Engineer: The target is the secretion system C-terminal sorting domain-containing protein from a Cytophagales bacterium.

Target sequence: METTAQPPASQISGIEVTNTIESGLRIFPNPAKSLLTINMNIPSISQARISLHDMLGNELELFSENTTGSFDKTFDINSLRSGIYFVRINYNSGKNTIVKKIIVQ

Starting antibody Fv, numbered sequentially along each chain: VH: EVQLQQSGAEIVRSGASVKLSCAASGFTLTDFNIHWVKQRPEQGLEWIGWILAYDGFAAYAPKFQGKATMTADTSSNTAYLQLSRLTSEDTAVYFCNGRNRNIGAKPENYWGQGTTLTVSS VL: DVLMTQTPLSLPVSLGDQASISCRSSQSLSLDDGNTYLEWYLQKPGQSPKLLIYKVSNRLSGVPDRFSGSGSGTDFTLKISRVEAEDLGVYYCFQYAQLPLTFGGGTKLEIK

The two are predicted to dock like this:
Amino acid sequence: METTAQPPASQISGIEVTNTIESGLRIFPNPAKSLLTINMNIPSISQARISLHDMLGNELELFSENTTGSFDKTFDINSLRSGIYFVRINYNSGKNTIVKKIIVQ
Amino acid sequence: EVQLQQSGAEIVRSGASVKLSCAASGFTLTDFNIHWVKQRPEQGLEWIGWILAYDGFAAYAPKFQGKATMTADTSSNTAYLQLSRLTSEDTAVYFCNGRNRNIGAKPENYWGQGTTLTVSS
Amino acid sequence: DVLMTQTPLSLPVSLGDQASISCRSSQSLSLDDGNTYLEWYLQKPGQSPKLLIYKVSNRLSGVPDRFSGSGSGTDFTLKISRVEAEDLGVYYCFQYAQLPLTFGGGTKLEIK
């Protein structure tokens, strides 16, 4: 049974795919326990920033570096309590933002 | 001393807009997540939303989408709540509430003193 | 939306009495991990709310030990073992298990 949290209202929801970038995004496993893998293609070199947010909006930064091309990284999330989180991916100098719900166990 | 100082009381005509401020002192606004809360005497406390002052990432309660806009100005260390198309139902006290930005940090919970907004016909 | 229902709406007491305030949520505030996302606030007359209890039962630093919180699932209780004048005001429960975040309707603790 799918449980949905409403996405944040700040124009971040509705980041639907451009043809190539969004269709390549994979975030797994979901639910996640100790590790979270993000796989995507970043079309041009830019600062990419990836963070997790809880329901209060509190943040854990996972990644912040200039990068491009095939992106495939696994992050240690053992420090997170179980719960619903938003994964936020910001790239292309902030022009592209993707927000996805995950569950951490 | 950590403080959230809110702007003074406002009386504004129905249909207009208003921008309320919440200035931080004793800490850097970008270290906090700022929540806004509405209080009408007969209806208690109502959560409007939160904004991460660092980069403007925000969430809104559905009933305030389109009504409220939260922003933050890191250079002035001040968060703002703009309310549009005011009606008598917007007459309330509005609070800002600062919480520690980081997951896993000790709970910090600071409140501004509130701003009274009165919407006149 | 998670509806938070507090009872009673008004609780008249004498100083020194024990007080008990109930909060019921329309959905469980406990996630599969065993964590429960409920806070208690006190708003004294003319003041902003102040956090007393987080995660059901944890007192914030500086909150007297006469305050205790308990409960799980959908049913939560705040108890004050010996009411003092400084405890008077309106108590709110608050859930942060899911968006939108929601408060209870309030319970006014007042002198008989």

Analyst: Every gain, loss or lack of change described here is estimated by computation, as are the structures, and none is measured.

Engineer: What happens with heavy-chain p.Asn33Val in CDR-H1 together with p.Gly104Phe in CDR-H3?

Analyst: The pair is predicted to strengthen binding greatly and becomes the baseline. Val33 still rests against target Gly57, though it gives up the asparagine's hydrogen bonds to the backbone of target Leu56 and Gly57. Where glycine made no lasting contact, Phe104 lies against target Leu60, Ser79 and Leu80. Heavy-chain Tyr54 also gains hydrogen bonds to target Glu59 and Arg88. Covering those leucines with a ring plausibly helps, but neither mutation is tested alone.

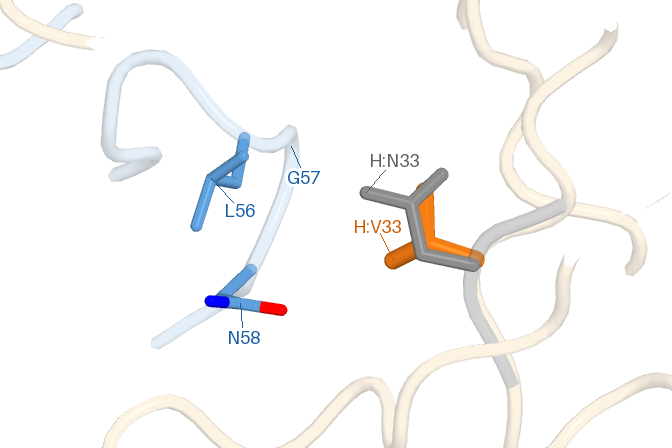
Heavy-chain p.Asn33Val near target Leu56, Gly57 and Asn58, with the old side chain gray, the new one orange and target residues blue. Only one of the repeated predictions is pictured each time, with dashes for its possible hydrogen bonds; the text follows the consensus of the predictions, so the two can differ.

Engineer: How about heavy-chain p.Trp50Asp in CDR-H2 with light-chain p.Asp33Leu in CDR-L1?

Analyst: This variant is computed to be highly unfavorable. In the baseline, Trp50 covers target Leu56 and Gly57 and hydrogen-bonds to the Met55 backbone, while Asp33 hydrogen-bonds to target Ser82. The variant has no reliable placement on the target, so its contacts are unknown. A charge beside that hydrophobic loop could be costly, though either mutation may contribute.

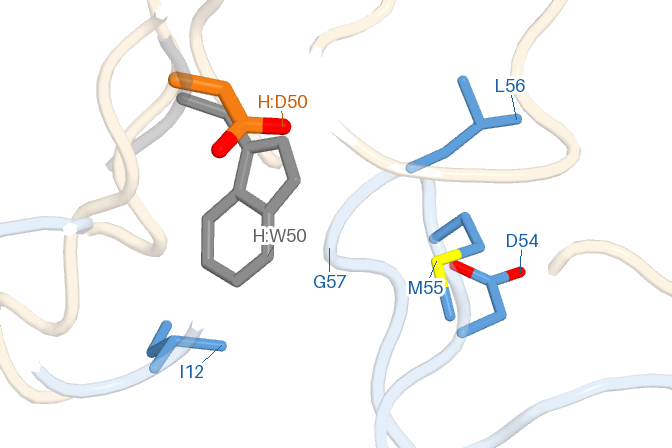
Heavy-chain p.Trp50Asp, laid onto the baseline pose, near target Met55, Leu56 and Gly57.

Engineer: What does heavy-chain p.Ile103Val do in CDR-H3?

Analyst: It is predicted to weaken binding. Ile103 nestles among target Asp54, Asn58, Glu59, Leu60, Leu80 and Tyr85. Valine keeps the backbone hydrogen bond to Glu59 but no longer reaches Asp54 or Tyr85, and the pose moves. Isoleucine's extra carbon appears to be needed to fill this pocket, so it stays.

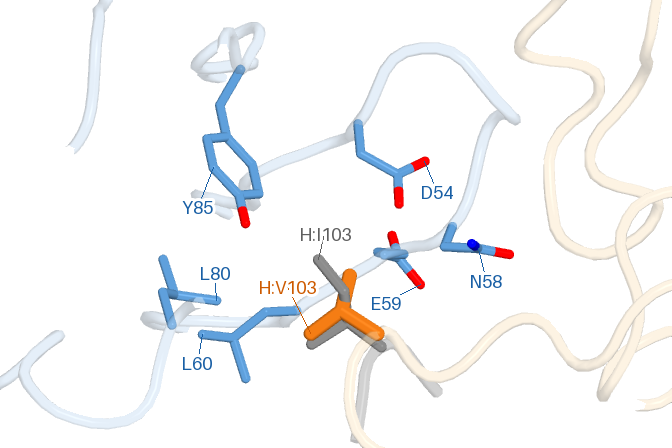
Heavy-chain p.Ile103Val among target Asp54, Asn58, Glu59, Leu60, Leu80 and Tyr85.

Engineer: And light-chain p.Tyr96Ile in CDR-L3?

Analyst: That is predicted to be strongly deleterious. Both side chains touch target Leu56, so the direct contact does not explain the loss. Elsewhere, the light chain gains hydrogen bonds to target Arg81 and Ser82, while heavy-chain Tyr54 loses those to target Glu59 and Arg88. A broad ring may support the interface in a way a branched side chain cannot.

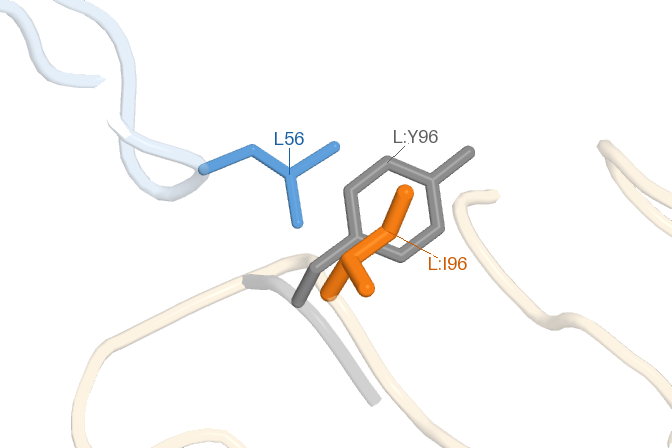
Light-chain p.Tyr96Ile beside target Leu56.

Engineer: How does heavy-chain p.Leu52Thr in CDR-H2 fare?

Analyst: It is computed to be unfavorable. Leu52 leans on target Gly57 and Glu59, whereas the shorter, more polar threonine only grazes them and His53. The binder repositions, and heavy-chain Asp55 gains a salt bridge to target Arg49 but also comes near the like-charged Glu59. Heavy-chain Tyr54 loses its hydrogen bonds to both. Leucine probably helps seat this loop.

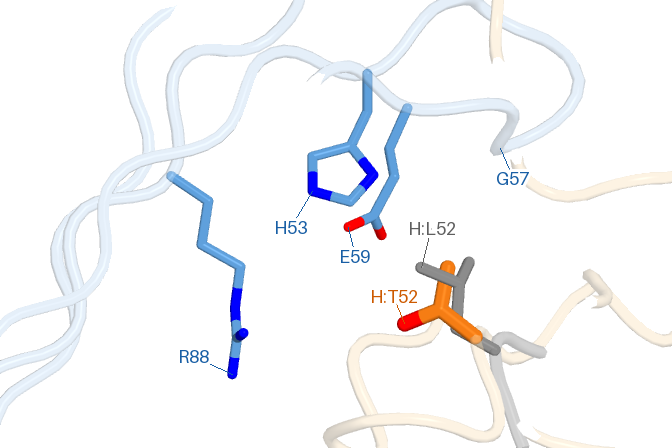
Heavy-chain p.Leu52Thr near target His53, Gly57, Glu59 and Arg88.

Engineer: What about heavy-chain p.Tyr54Gln and p.Phe57Glu, both in CDR-H2?

Analyst: Together they are predicted to weaken binding severely, and no dependable bound arrangement emerges. In the baseline, Tyr54 hydrogen-bonds to target Arg49, Glu59 and Arg88, and Phe57 sits against target Ile12, His53, Arg88 and Val99. Polar replacements might seem suited to such a charged surface, but aromatic rings also offer flat faces for arginine and histidine. Losing those may be the cost, though the two effects cannot be separated.

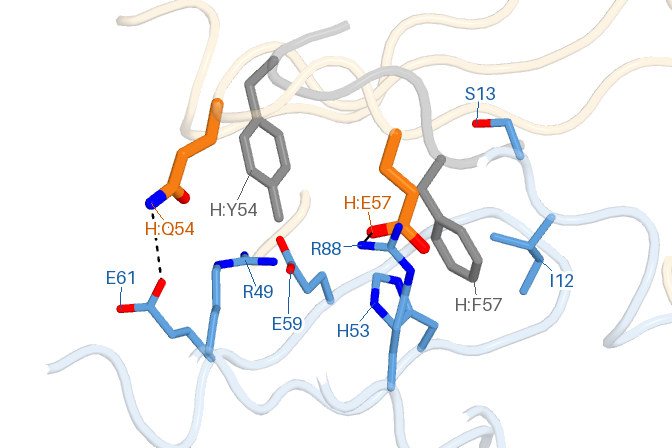
Heavy-chain p.Tyr54Gln and p.Phe57Glu near target Arg49, His53, Glu59 and Arg88.

Engineer: What comes of light-chain p.Asp33Asn in CDR-L1?

Analyst: The mutation is predicted to be beneficial and joins the baseline. Asp33 hydrogen-bonds to the side chain and backbone of target Ser82, yet Asn33 has no persistent target contact. Nearby, light-chain Asn35 now rests against target Arg81. The contacts do not clearly explain the gain, although removing a charge may spare the cost of stripping water from it.

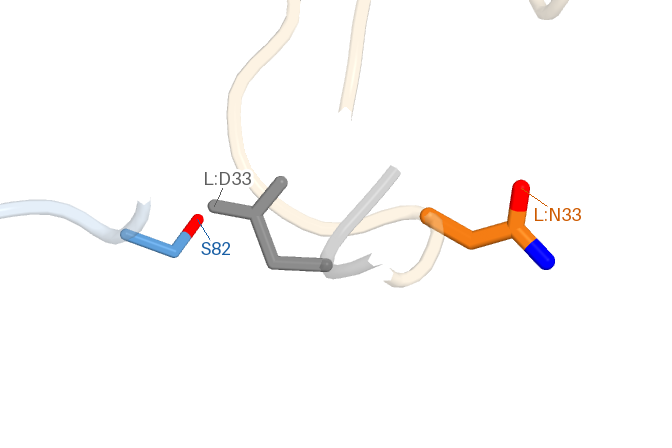
Light-chain p.Asp33Asn beside target Ser82.

Engineer: In the same loop, what does light-chain p.Tyr37Ala do?

Analyst: Its effect is predicted to be neutral, so the baseline keeps tyrosine. Alanine cannot make Tyr37's hydrogen bond to the backbone of target Ser82. However, light-chain Asp32 and Asn35 form new hydrogen bonds to that serine, with Asn35 giving up its bond to target Arg81. These neighbors seem able to compensate.

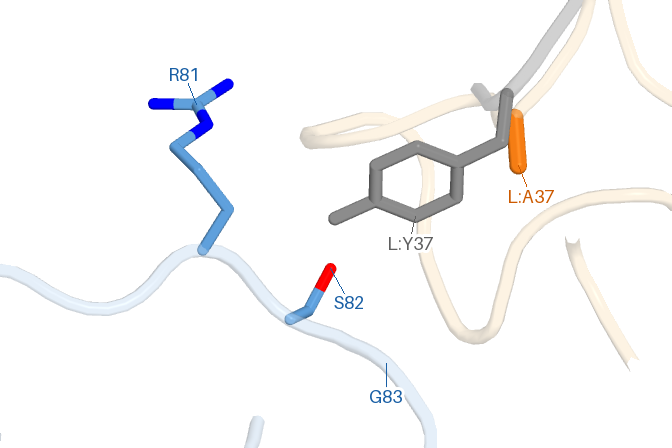
Light-chain p.Tyr37Ala near target Arg81, Ser82 and Gly83.

Engineer: And light-chain p.Ala97Val in CDR-L3?

Analyst: It is computed to be about neutral and is not kept. Alanine and valine both merely brush target Met55 and Ile84. The added hydrophobic bulk apparently finds little to bury itself against.

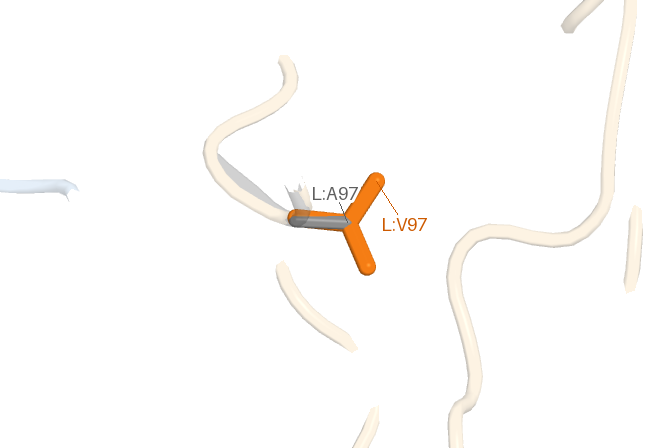
Light-chain p.Ala97Val, with no target residue close enough to be drawn.

Engineer: What if the light chain takes p.Tyr96Trp?

Analyst: Predicted binding is essentially unchanged, and tyrosine stays. Tryptophan preserves the contact with target Leu56 and also reaches Asp54. Set beside the isoleucine variant, this suggests that the position needs an aromatic ring but gains nothing from a larger one.

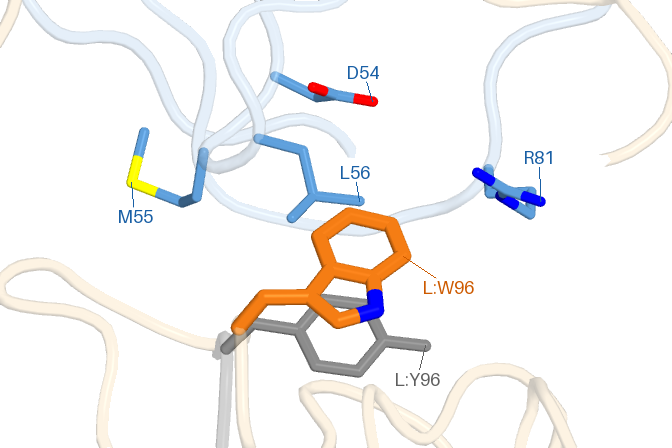
Light-chain p.Tyr96Trp near target Asp54, Met55, Leu56 and Arg81.

Engineer: How does heavy-chain p.Arg101Leu combine with p.Ile103Val in CDR-H3?

Analyst: The combination is predicted to be deleterious. Leu101 keeps the backbone hydrogen bond to target Glu59 and escapes the like charge of target Arg49, but forfeits the arginine's salt bridge to Glu59. Val103 again falls short of target Asp54 and Tyr85. Since valine alone is computed to be unfavorable, leucine evidently does not rescue it, and its own effect remains unclear.

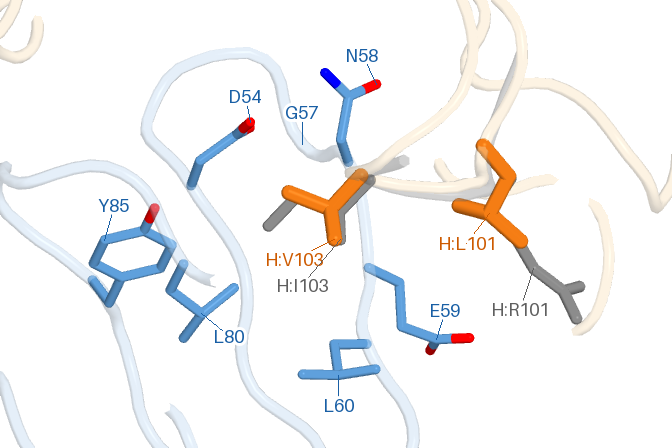
Heavy-chain p.Arg101Leu and p.Ile103Val near target Asp54, Glu59, Leu60 and Tyr85.

Engineer: What about heavy-chain p.Ala58Val in CDR-H2 with p.Arg99Ile in CDR-H3?

Analyst: This pair is predicted to be neutral, leaving the baseline as it is. Ala58 skims target Pro7 and Gln11, and Val58 skims Ile15 instead. Ile99 touches target Leu56 as the arginine does, so that contact seems not to require a charge. The pose moves and heavy-chain Tyr54 loses its hydrogen bonds to target Glu59 and Arg88, which cautions against treating those bonds as essential.

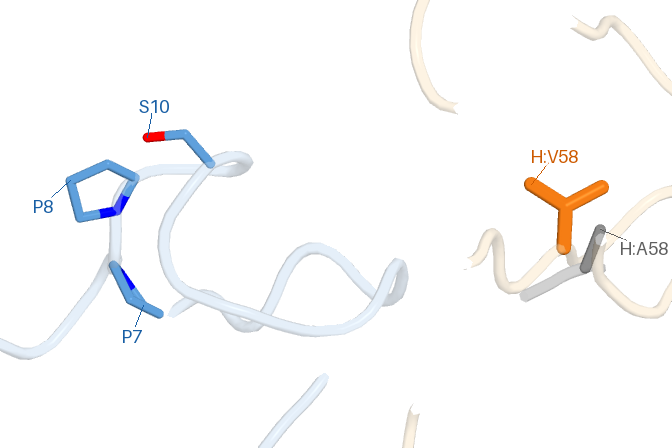
Heavy-chain p.Ala58Val near target Pro7, Pro8 and Ser10.

Engineer: What is the result of heavy-chain p.Val33Gln in CDR-H1 plus p.Ala59Leu in CDR-H2?

Analyst: The variant is computed to be unfavorable. Gln33 keeps valine's contact with target Gly57 and adds a hydrogen bond to Asn58. Leu59 reaches target Phe86, where alanine had no stable partner. Meanwhile, heavy-chain Leu52 loses target Gly57 and Glu59, and heavy-chain Ile103 loses target Asp54. The larger side chains may disturb the surrounding fit, but neither can be singled out.

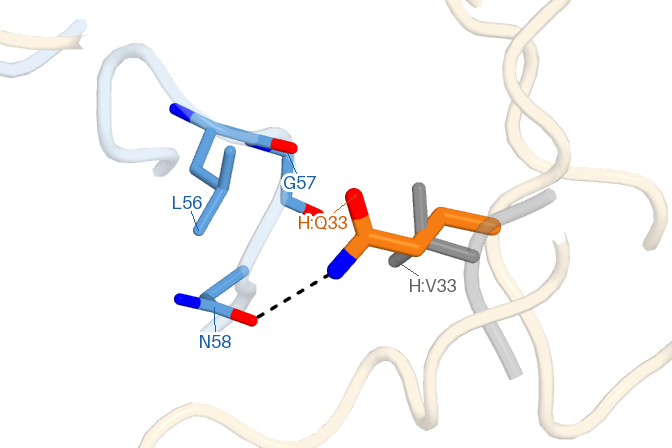
Heavy-chain p.Val33Gln near target Leu56, Gly57 and Asn58.

Engineer: And heavy-chain p.Phe57Gly?

Analyst: It is predicted to weaken binding substantially. Phenylalanine lies against target His53 and Arg88, while glycine hardly meets Arg88. Heavy-chain Leu52 also loses its contacts, and a new hydrogen bond from heavy-chain Asp55 to target Asn90 does not make up the difference. The ring looks important in its own right, consistent with the variant containing p.Phe57Glu, though glycine may also loosen the loop.

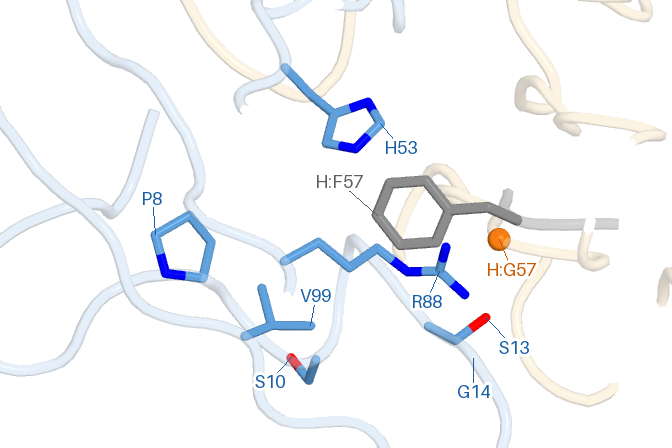
Heavy-chain p.Phe57Gly near target His53, Arg88 and Val99.

Engineer: How do light-chain p.Tyr37Phe in CDR-L1 and p.Leu101Phe in CDR-L3 perform?

Analyst: They are computed to be markedly unfavorable. Without the hydroxyl, Phe37 loses the hydrogen bond to the target Ser82 backbone and only brushes Ser82 and Gly83. Leu101 touches target Met55, and Phe101 extends to Leu56 as well. Heavy-chain Leu52 loses its contacts, and heavy-chain Tyr54 its bond to target Arg88. Because alanine is tolerated at position 37, the missing hydroxyl alone is an unlikely explanation. Crowding by Phe101 is possible but is not tested separately.

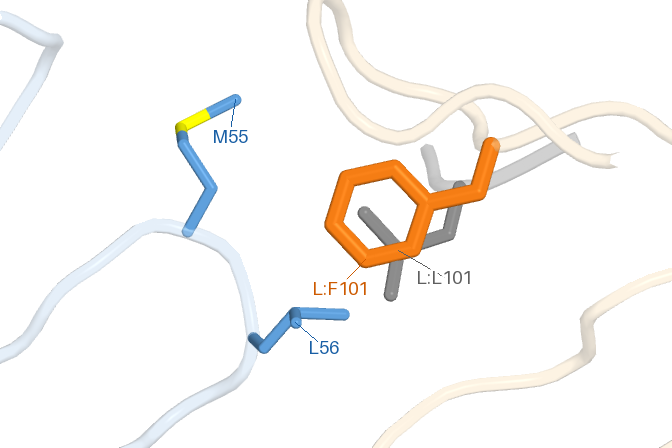
Light-chain p.Leu101Phe beside target Met55 and Leu56.

Engineer: What does heavy-chain p.Trp50Ile do?

Analyst: This mutation is predicted to be severely deleterious, and the complex cannot be modelled with confidence. Isoleucine is hydrophobic, but it lacks both the broad face that covers target Leu56 and Gly57 and the ring NH that can bond to the Met55 backbone. With the aspartate variant in mind, this suggests that tryptophan's shape, its hydrogen bond or both matter here.

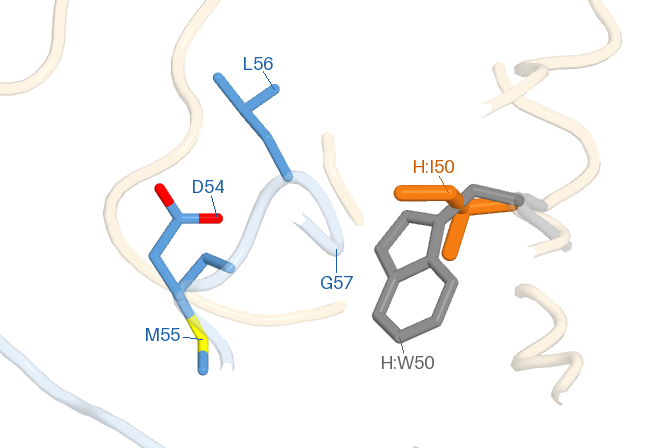
Heavy-chain p.Trp50Ile, laid onto the baseline pose, near target Asp54, Met55, Leu56 and Gly57.

Engineer: What about light-chain p.Leu99Glu with p.Pro100His in CDR-L3?

Analyst: The predicted effect is neutral, and neither is adopted. Leu99 touches target Met55 and Phe86. Glutamate keeps Phe86, loses Met55 and forms a salt bridge with target Lys101. Neither proline nor histidine at position 100 engages the target consistently. The new charge pairing may simply offset the lost hydrophobic contact.

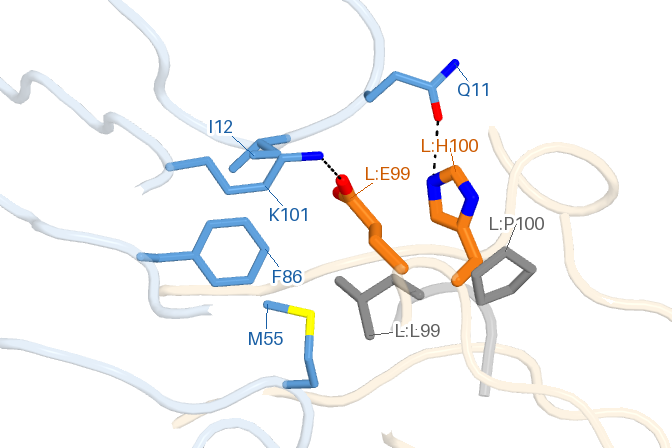
Light-chain p.Leu99Glu and p.Pro100His near target Met55, Phe86 and Lys101.

Engineer: And heavy-chain p.Ala53Pro in CDR-H2 with light-chain p.Asn35Glu in CDR-L1?

Analyst: This variant is computed to be neutral, so the baseline stands. Position 53 makes no sustained target contact either way. Glu35 replaces the asparagine's hydrogen bond to target Arg81 with a salt bridge and adds a backbone hydrogen bond to target Ser82, while heavy-chain Leu52 loses its contacts. Water competes for exposed charges, which may be why the salt bridge brings no net gain.

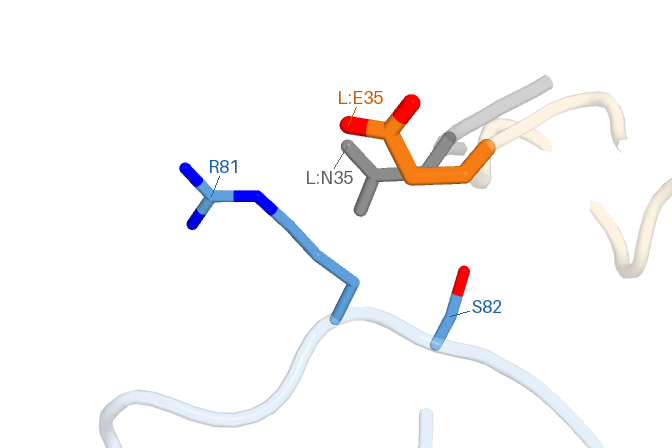
Light-chain p.Asn35Glu beside target Arg81 and Ser82.

Engineer: Which design comes out best overall?

Analyst: It carries heavy-chain p.Asn33Val and p.Gly104Phe with light-chain p.Asp33Asn. It is predicted to bind far more strongly than the starting design, with a confidently modelled interface.

Its sequence is: VH: EVQLQQSGAEIVRSGASVKLSCAASGFTLTDFVIHWVKQRPEQGLEWIGWILAYDGFAAYAPKFQGKATMTADTSSNTAYLQLSRLTSEDTAVYFCNGRNRNIFAKPENYWGQGTTLTVSS VL: DVLMTQTPLSLPVSLGDQASISCRSSQSLSLDNGNTYLEWYLQKPGQSPKLLIYKVSNRLSGVPDRFSGSGSGTDFTLKISRVEAEDLGVYYCFQYAQLPLTFGGGTKLEIK

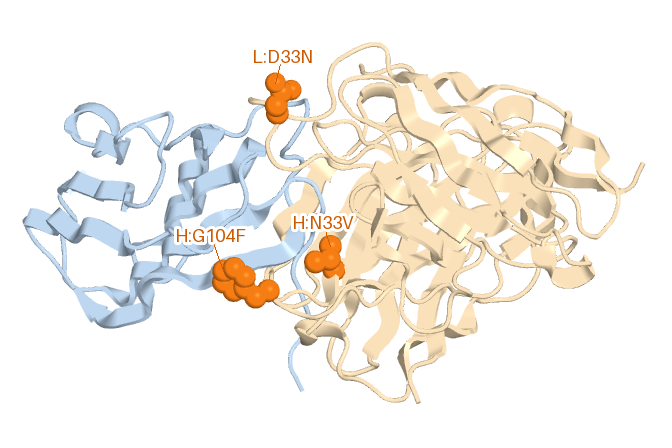
The whole final complex, with the target pale blue, the binder pale orange and side chains that differ from the start as orange spheres.

Engineer: What does this target want from a binder?

Analyst: The predictions favor aromatic cover for the target's Met55, Leu56 and Gly57 loop, from tryptophan at heavy-chain 50 and tyrosine or tryptophan at light-chain 96. They favor heavy-chain Phe57 against target His53 and Arg88, supported by Leu52, with Tyr54 facing the charged patch. In CDR-H3, they prefer isoleucine at 103 to reach target Tyr85. Heavy-chain Phe104, over target Leu60 and Leu80, is favored as a pair with Val33.

Near target Arg81 and Ser82, the predictions prefer asparagine to aspartate at light-chain 33 and tolerate other changes. They argue against removing the central rings, shortening the well-fitted aliphatic side chains, or combining phenylalanines at light-chain 37 and 101. Variants that add salt bridges at the rim bring no computed gain, so preserving the close hydrophobic fit appears to matter more.